# Shaping an antibody against Cerebratulus neural hemoglobin

An arginine at the end of a helix stands out on this target surface, offering a long side chain and a flat, positively charged tip. Around it lie lysines, asparagines and phenylalanines. The target is the neural hemoglobin of Cerebratulus lacteus, and the binder is an antibody Fv.

Target sequence: VNWAAVVDDFYQELFKAHPEYQNKFGFKGVALGSLKGNAAYKTQAGKTVDYINAAIGGSADAAGLASRHKGRNVGSAEFHNAKACLAKACSAHGAPDLGHAIDDILSHL

Starting design: VH: QITLKESGPTLVKPTQTLTLTCTVSGFSLTDYSVNWIRQPPGKALEWLGVIDLDDEKLYNAAFMSRLTITKDNSKNQVVLTMNNMDPVDTATYYCARRLGGIFISAFDYWGQGTLVTVSS VL: DIQMTQSPSSLSASVGDRVTITCKASQDIENELAWYQQKPGKAPKLLIYDASTRATGVPDRFSGSGYGTDFTFTISSLQPEDIATYFCQQGLDSPLTFGQGTKLEIK

Predicted structure:
């Protein structure tokens, strides 16, 4: 599975459905078509891919991720919305559904 | 012009409760979180905690039993309360604004700092 | 808690010199590292965040690099006004933690 491509589609879906999240992520005013070329985005997308691979391998730290996001004003509502967007991106790429990984994070919020 | 200013300076006696008020201007507490950070004389900075945009609190575990952070968005104020002060708590206390964006936990604007002295 | 260890604890350099300060995290913090300048009696000033991004208004002689546990802060050509203590801060996990600082003096 090309998880980098899945994650790019995930963020596209997320920011289309929730344009206000671009501000939360620090991408206010960056056109969605330009996002892939943005250096800060590339770094975050890479971290998201790393988390996905850890989750598939059974080594993801869901509690740590939840705590870091809570301190950054991202909680249950945002992860619920992210779950739907991730499911859509996974389906579009024929990739395994990662809803359980999001549920693990939510259980710590 | 973005500013943060801590109340004080303050002298407290051991066991007393410290209350500091950070008054902000030039931004809204609905848009940026304000954190409390202290610096004991000659030592590294210590992060104390934060109240976020949704009024959720996150405290350094070393202080969480004595620490309360509250805010009033309409007054542009963030308040630190720390119980049972001890001479080792003598430090300069800062309020600092977290840089926007969820990927960044750095502080772009700081208050001038306020000296808190704990002595009998 | 993630410990941040800086090297050196102090240094002296001449105007125009290239100055390098390092910061080591006790565990992987990805790129979640900031660098600050603090002059005596003043609040810290943010110079670098996300390991390598300069804050607004910061001169380009200040730069940072690194990922994971090993980070470097560089002043490419030291200026007289750069006399200060410099310190790093990890932003990955609570509690946020700071290095002990590096005092920089001009010869």
């Amino acid at each position: 599975v090309n998880w980098a491509a899945v994650v790019d589609d995930f963020y596209q879906e997320l920011f289309k459905a929730h344009p206000e999240y671009q501000n939360k992520f620090g991408f206010k005013g960056v056109a969605l078509g330009s996002l892939k070329g943005n250096a800060a985005y590339k770094t975050q997308a890479g971290k998201t891919v790393d988390y996905i691979n850890a989750a598939i391998g059974g080594s993801a730290d869901a509690a740590g991720l939840a705590s870091r996001h809570k301190g950054r004003n991202v909680g249950s509502a945002e992860f619920h919305n992210a779950k739907a967007c991730l499911a859509k991106a996974c389906s579009a790429h024929g990739a395994p559904d990662l809803g359980h990984a999001i549920d693990d994070i939510l259980s710590h919020l | 012009q973005i500013t943060l200013k801590e109340s004080g300076p303050t002298l407290v006696k051991p066991t007393q409760t410290l209350t500091l008020t950070c008054t902000v201007s030039g931004f809204s507490l609905t848009d940026y979180s304000v954190n409390w950070i202290r610096q004991p004389p000659g030592k590294a900075l210590e992060w104390l905690g934060v109240i976020d945009l949704d009024d959720e609190k996150l405290y350094n575990a070393a202080f969480m039993s004595r620490l309360t952070i509250t805010k009033d968005n309409s007054k542009n104020q963030v308040v630190l309360t720390m119980n049972n002060m001890d001479p080792v708590d003598t430090a300069t206390y800062y309020c600092a604004r977290r840089l926007g964006g969820i990927f960044i936990s750095a502080f772009d604007y700081w208050g001038q700092g306020t000296l808190v002295t704990v002595s009998s | 808690d993630i410990q941040m260890t800086q090297s050196p604890s102090s240094l002296s350099a001449s105007v125009g010199d290239r100055v390098t300060i390092t910061c080591k995290a006790s565990q992987d913090i990805e790129n979640e590292l900031a660098w600050y300048q603090q002059k005596p009696g003043k609040a810290p000033k943010l110079l670098i965040y996300d390991a390598s991004t300069r804050a607004t208004g910061v001169p380009d002689r200040f730069s940072g690099s690194g990922y994971g546990t090993d980070f470097t802060f560089t002043i490419s050509s030291l200026q007289p006004e750069d006399i200060a203590t410099y310190f790093c801060q990890q932003g990955l996990d609570s509690p946020l933690t700071f290095g002990q600082g590096t005092k920089l003096e001009i010869k």

Binder residues are marked HC (heavy chain) or LC (light chain), and unmarked residues belong to the target. Numbering is sequential along each chain. Every structure and outcome here comes from a prediction model, with nothing measured in the lab.

## 1. HC I102Q

HC I102Q, in CDR-H3, lowers predicted affinity relative to the start. The model cannot place the antibody reliably with either the hydrophobic isoleucine or the polar glutamine, so contacts offer no explanation. The starting design remains the current lead.

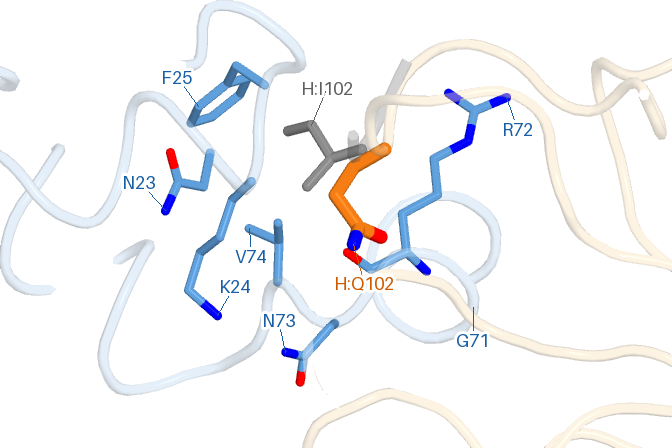
HC I102Q with Lys24, Phe25, Arg72 and Asn73, showing the old side chain in gray, the new in orange and target residues in blue. Here and below, any dashes link polar atoms that lie close in one sampled model; a bond that most other predictions lack is treated as absent in the text.

## 2. HC S105L

With HC S105L, also in CDR-H3, computed binding goes up. The antibody now takes a defined position, with the leucine resting against Arg72. Leucine plausibly gives the arginine's long side chain a surface that serine is too small to supply. This candidate becomes the current lead.

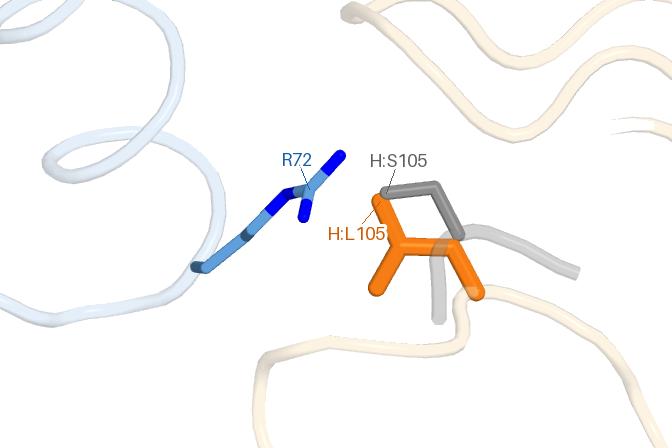
HC S105L beside Arg72.

## 3. HC I102D

HC I102D scores below the current lead and is dropped. The isoleucine lies against Lys24 and Phe25, while its backbone hydrogen-bonds to Arg72 and the Lys24 backbone. Aspartate bonds to Asn73 instead, the antibody shifts, and the salt bridge from HC Asp31 to Lys28 disappears. A charge may be poorly tolerated beside Phe25.

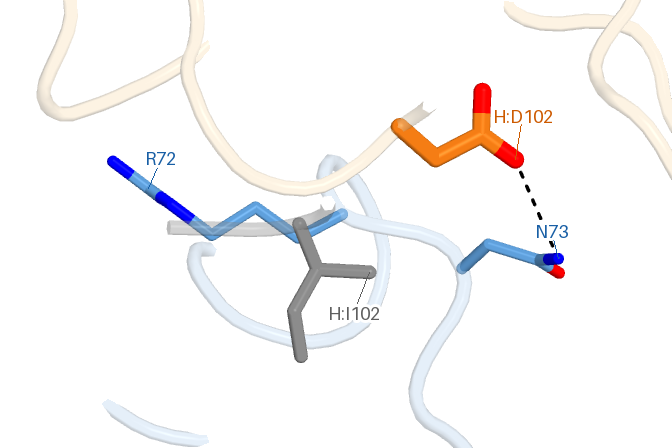
HC I102D with Arg72 and Asn73, the old binder overlaid on the new pose.

## 4. HC G100H/LC L92D/LC D93I

Predicted affinity rises with HC G100H/LC L92D/LC D93I, and all three changes carry forward. In CDR-H3, glycine only grazes Gly26, whereas histidine rests on it and hydrogen-bonds to the side chain and backbone of Asn23. In CDR-L3, both positions still touch Arg68, and LC Asp92 keeps the backbone bond to Arg72. Histidine brings the visible new contacts, but this candidate cannot apportion the credit.

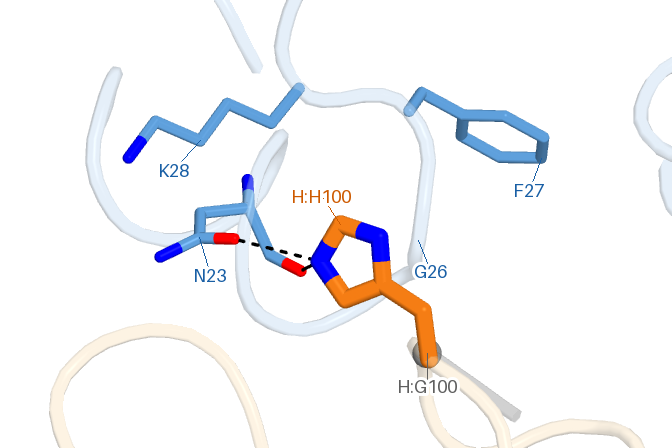
HC G100H with Asn23, Gly26, Phe27 and Lys28.

## 5. HC E56D

HC E56D, in CDR-H2, leaves computed binding about level. Either acid touches Asn73, though aspartate also sits near the like-charged Glu78. HC Asp52 loses its hydrogen bond to Asn73 while HC Leu53 gains contact with Lys24, and these effects may cancel. The current lead keeps glutamate.

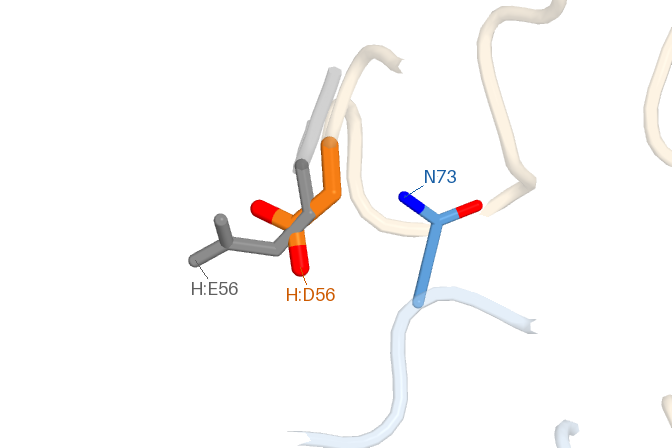
HC E56D beside Asn73.

## 6. HC F103L

HC F103L, in CDR-H3, is computed to be unfavorable. Phenylalanine nestles against Phe25, Phe27 and Gln44, while leucine meets only Thr43 and Gln44. Elsewhere, a salt bridge to Lys24 gives way to one with Arg68. Losing contact with the target's aromatic rings is a likely cost, and phenylalanine stays.

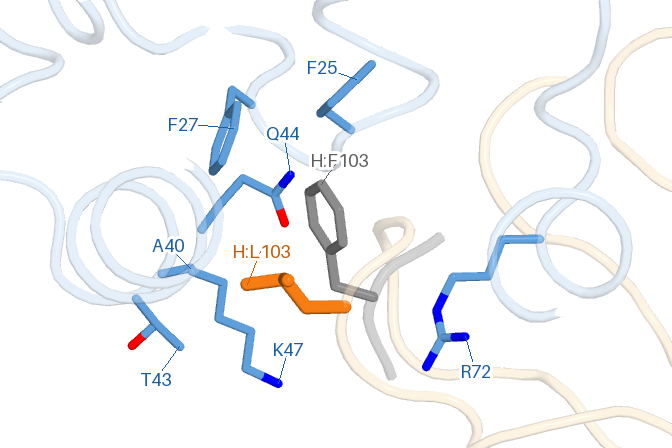
HC F103L with Phe25, Phe27, Thr43 and Gln44.

## 7. HC L58Y

The candidate carrying HC L58Y is far less likely to bind, by the model, and is set aside. This CDR-H2 leucine sits against Gly71, and with tyrosine no dependable binding geometry emerges. Contact with glycine means a close approach to the target backbone, which may leave no room for a bulky ring.

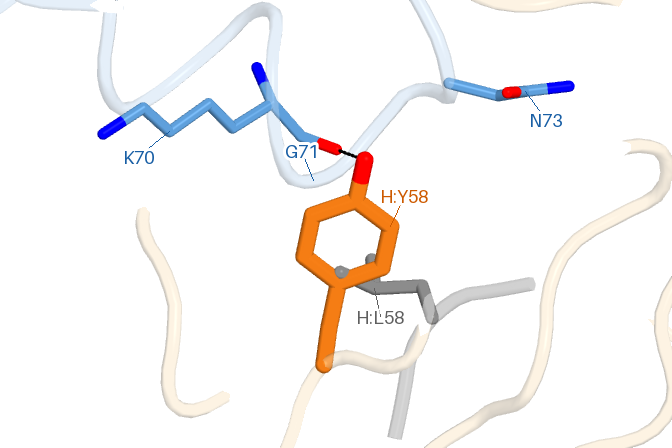
HC L58Y with Lys70, Gly71 and Asn73.

## 8. HC L53Q/L58D/L105Q

Computed binding goes down with HC L53Q/L58D/L105Q, so the leucines stay. HC Gln53, like its predecessor, only brushes Asn23 and Lys24. HC Asp58 loosens the contact with Gly71, and HC Gln105 still touches Arg72. The light chain gains salt bridges to Arg68 and Arg72, but HC Asp54 loses its bridge to Lys24. Reduced hydrophobic contact may contribute, though no single change can be blamed.

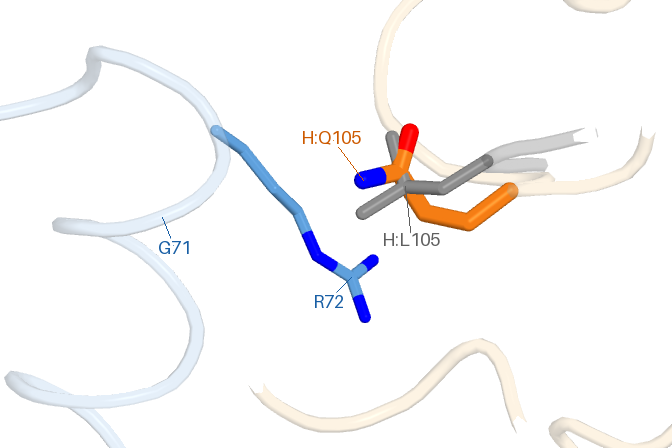
HC L105Q with Gly71 and Arg72.

## 9. HC D31H

Predicted affinity falls sharply with HC D31H, in CDR-H1. The aspartate forms a salt bridge with Lys28 and a hydrogen bond to Asn23. Histidine has no negative charge to offer the lysine, which may explain why the antibody's placement becomes uncertain. Aspartate is retained.

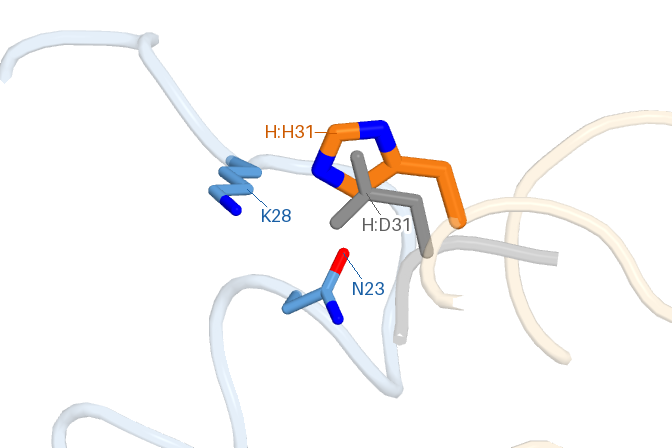
HC D31H with Asn23 and Lys28.

## 10. HC H100Q

HC H100Q scores far below the current lead and is not kept. Histidine bonds to Asn23 and leans on Gly26, while with glutamine the model finds no convincing complex. Glutamine can also hydrogen-bond, so this particular arrangement seems to depend on the ring's shape or rigidity.

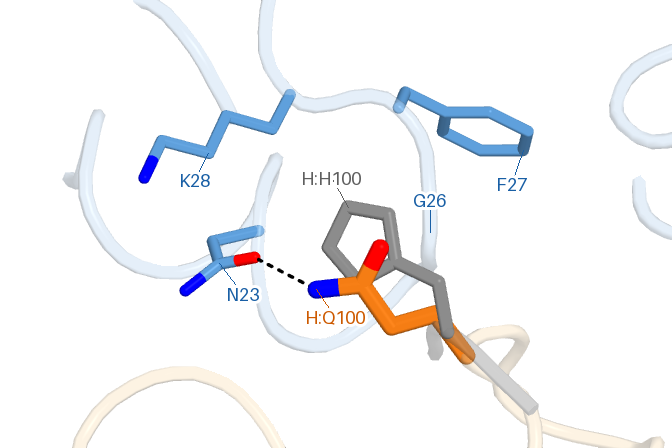
HC H100Q with Asn23, Gly26, Phe27 and Lys28.

## 11. LC E32G

LC E32G, in CDR-L1, makes the antibody less likely to bind, by the model. Glutamate forms salt bridges with Lys47 and Arg72, whereas glycine makes no lasting contact. A new bridge from LC Asp92 to Arg68 apparently fails to compensate, suggesting that the placement of an acid matters. Glutamate stays.

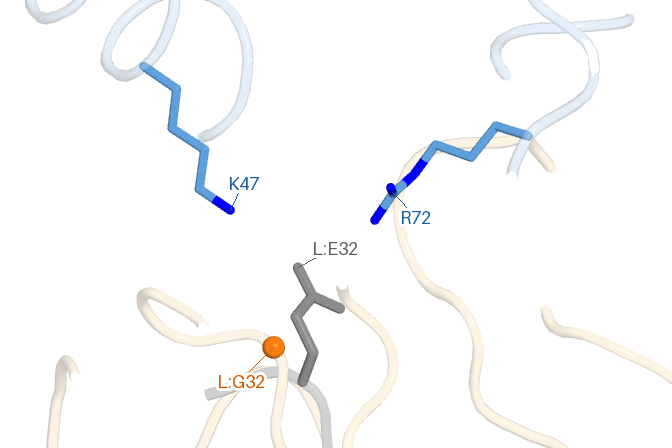
LC E32G with Lys47 and Arg72.

## 12. HC I102S

Computed binding goes up greatly with HC I102S, and this candidate becomes the current lead. Isoleucine touches Lys24, Phe25 and Arg72 and bonds backbone to backbone with Lys24. Serine makes its backbone bond with Gly26 instead. Some hydrogen bonds to Asn23 are lost, but HC Tyr32 now meets Lys28 and HC Arg98 bonds to the Lys24 backbone.

Since glutamine and aspartate fare worse than isoleucine in earlier backgrounds, polarity alone is an unlikely cause. A small, uncharged residue may let CDR-H3 settle along the target loop.

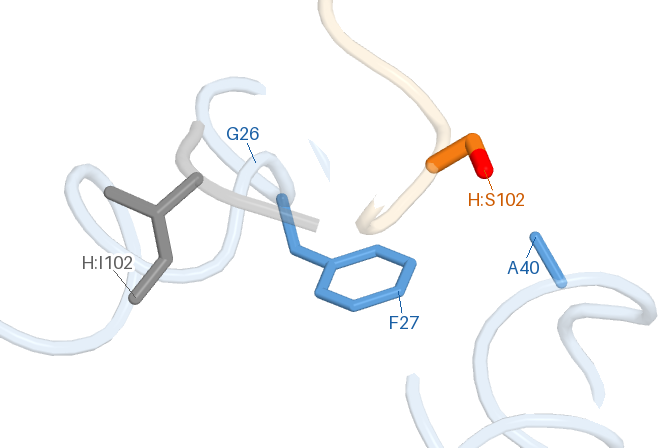
HC I102S with Gly26, Phe27 and Ala40, the old binder overlaid on the new pose.

## 13. HC H100Q

HC H100Q, now alongside HC Ser102, leaves predicted affinity essentially unchanged. Histidine here bonds to the backbone of Gly26 and Lys28. Glutamine bonds to that of Asn23, Phe27 and Lys28, although the HC Asp31 salt bridge is lost. The contrast with candidate 10 suggests that the resettled loop accepts either side chain: a change's effect depends on its neighbors. The current lead keeps histidine.

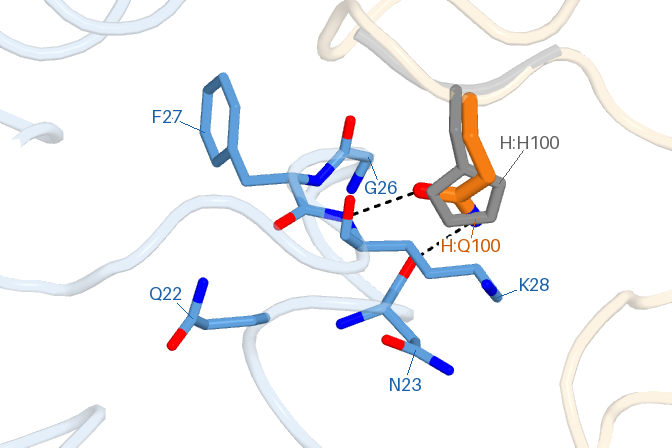
HC H100Q with Gln22, Asn23, Gly26, Phe27 and Lys28.

## 14. HC F103M

HC F103M is computed to be strongly unfavorable and is discarded. Methionine preserves the contacts with Phe25, Gln44 and Arg72 and adds Phe27, so local contacts do not explain the drop. Farther away, HC Tyr32 and HC His100 lose interactions with Lys28. Taken with the leucine result, this suggests that a rigid aromatic ring helps position the loop.

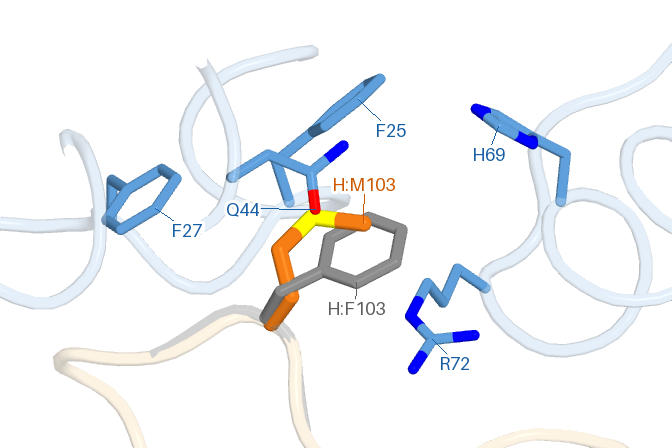
HC F103M with Phe25, Phe27, Gln44 and Arg72.

## 15. HC R98N/G101N/S102I

With HC R98N/G101N/S102I, all in CDR-H3, predicted affinity falls steeply. HC Asn98 lacks the arginine's bond to the Lys24 backbone. HC Asn101 and HC Ile102 give up the backbone bonds to Gly26, and the isoleucine returns to Lys24 and Arg72 as the antibody shifts. Undoing candidate 12 probably contributes, but the asparagines' share is unknown. None of these changes is kept.

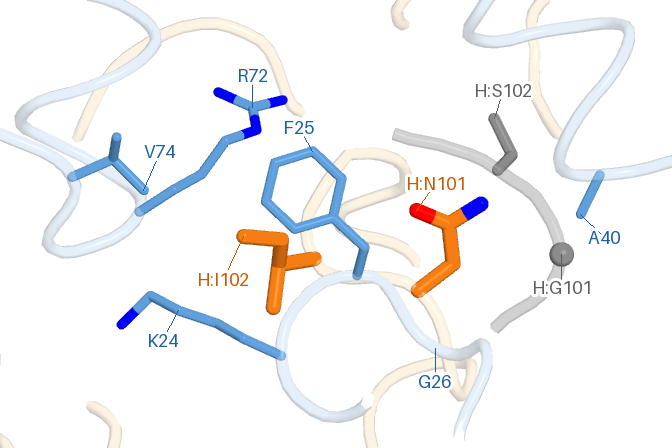
HC G101N/S102I with Lys24, Phe25, Gly26 and Arg72, the old binder overlaid on the new pose.

## 16. HC F103L/HC L105T/LC I93E

HC F103L/HC L105T/LC I93E sends computed binding far down, and the current lead stands. The replaced side chains together cover Phe25, Gln44, Arg72 and Arg68, and without them the model cannot settle on a complex. HC F103L is unfavorable alone in candidate 6, but the contributions cannot be separated here.

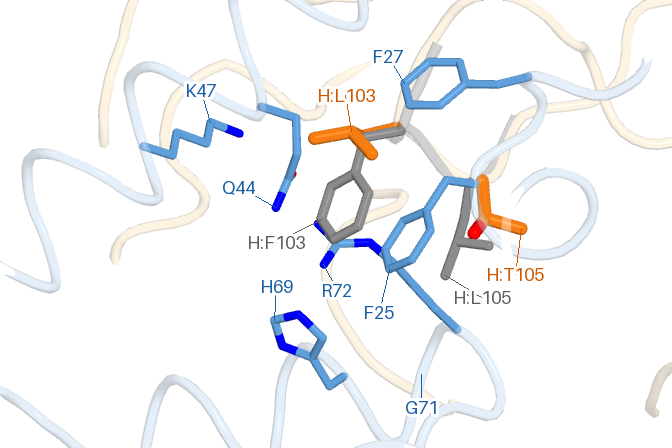
HC F103L/L105T with Phe25, Phe27, Gln44 and Arg72.

## What this target wants from a binder

The best design is candidate 12, which carries HC G100H/I102S/S105L and LC L92D/D93I. It scores far above the start and has a confidently predicted interface.

Final design: VH: QITLKESGPTLVKPTQTLTLTCTVSGFSLTDYSVNWIRQPPGKALEWLGVIDLDDEKLYNAAFMSRLTITKDNSKNQVVLTMNNMDPVDTATYYCARRLHGSFILAFDYWGQGTLVTVSS VL: DIQMTQSPSSLSASVGDRVTITCKASQDIENELAWYQQKPGKAPKLLIYDASTRATGVPDRFSGSGYGTDFTFTISSLQPEDIATYFCQQGDISPLTFGQGTKLEIK

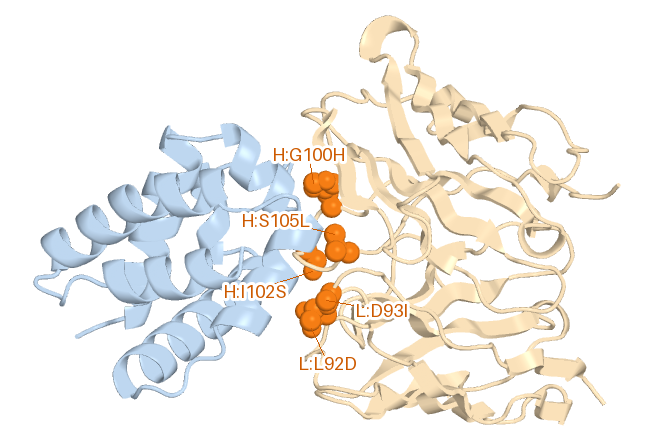
The final complex, with the target pale blue, the binder pale orange and side chains that differ from the start as orange spheres.

The predictions favor surrounding Arg72 with mixed chemistry. HC Leu105 and HC Phe103 supply hydrophobic surface, LC Glu32 supplies the opposite charge, and LC Gly91 and LC Asp92 add backbone hydrogen bonds. HC Phe103 also meets Phe25 and Gln44, and its aromatic ring is preferred to leucine or methionine.

Along the target loop, they favor small residues, HC Gly101 and HC Ser102, whose backbones pair with Gly26. Next to these belongs a hydrogen-bonding side chain, HC His100, with glutamine tolerated once the serine is present.

Around this core, the favored design sets acids against lysines: HC Asp31 with Lys28, HC Asp54 with Lys24, and LC Glu30 and LC Glu32 with Lys47. HC Leu58 covers Gly71, while HC Glu56, beside Asn73, can be either acid.

The predictions argue against removing the charge of HC Asp31 or LC Glu32, putting tyrosine in place of HC Leu58, using a larger or acidic residue in place of HC Ser102, or making several hydrophobic contact residues polar at once.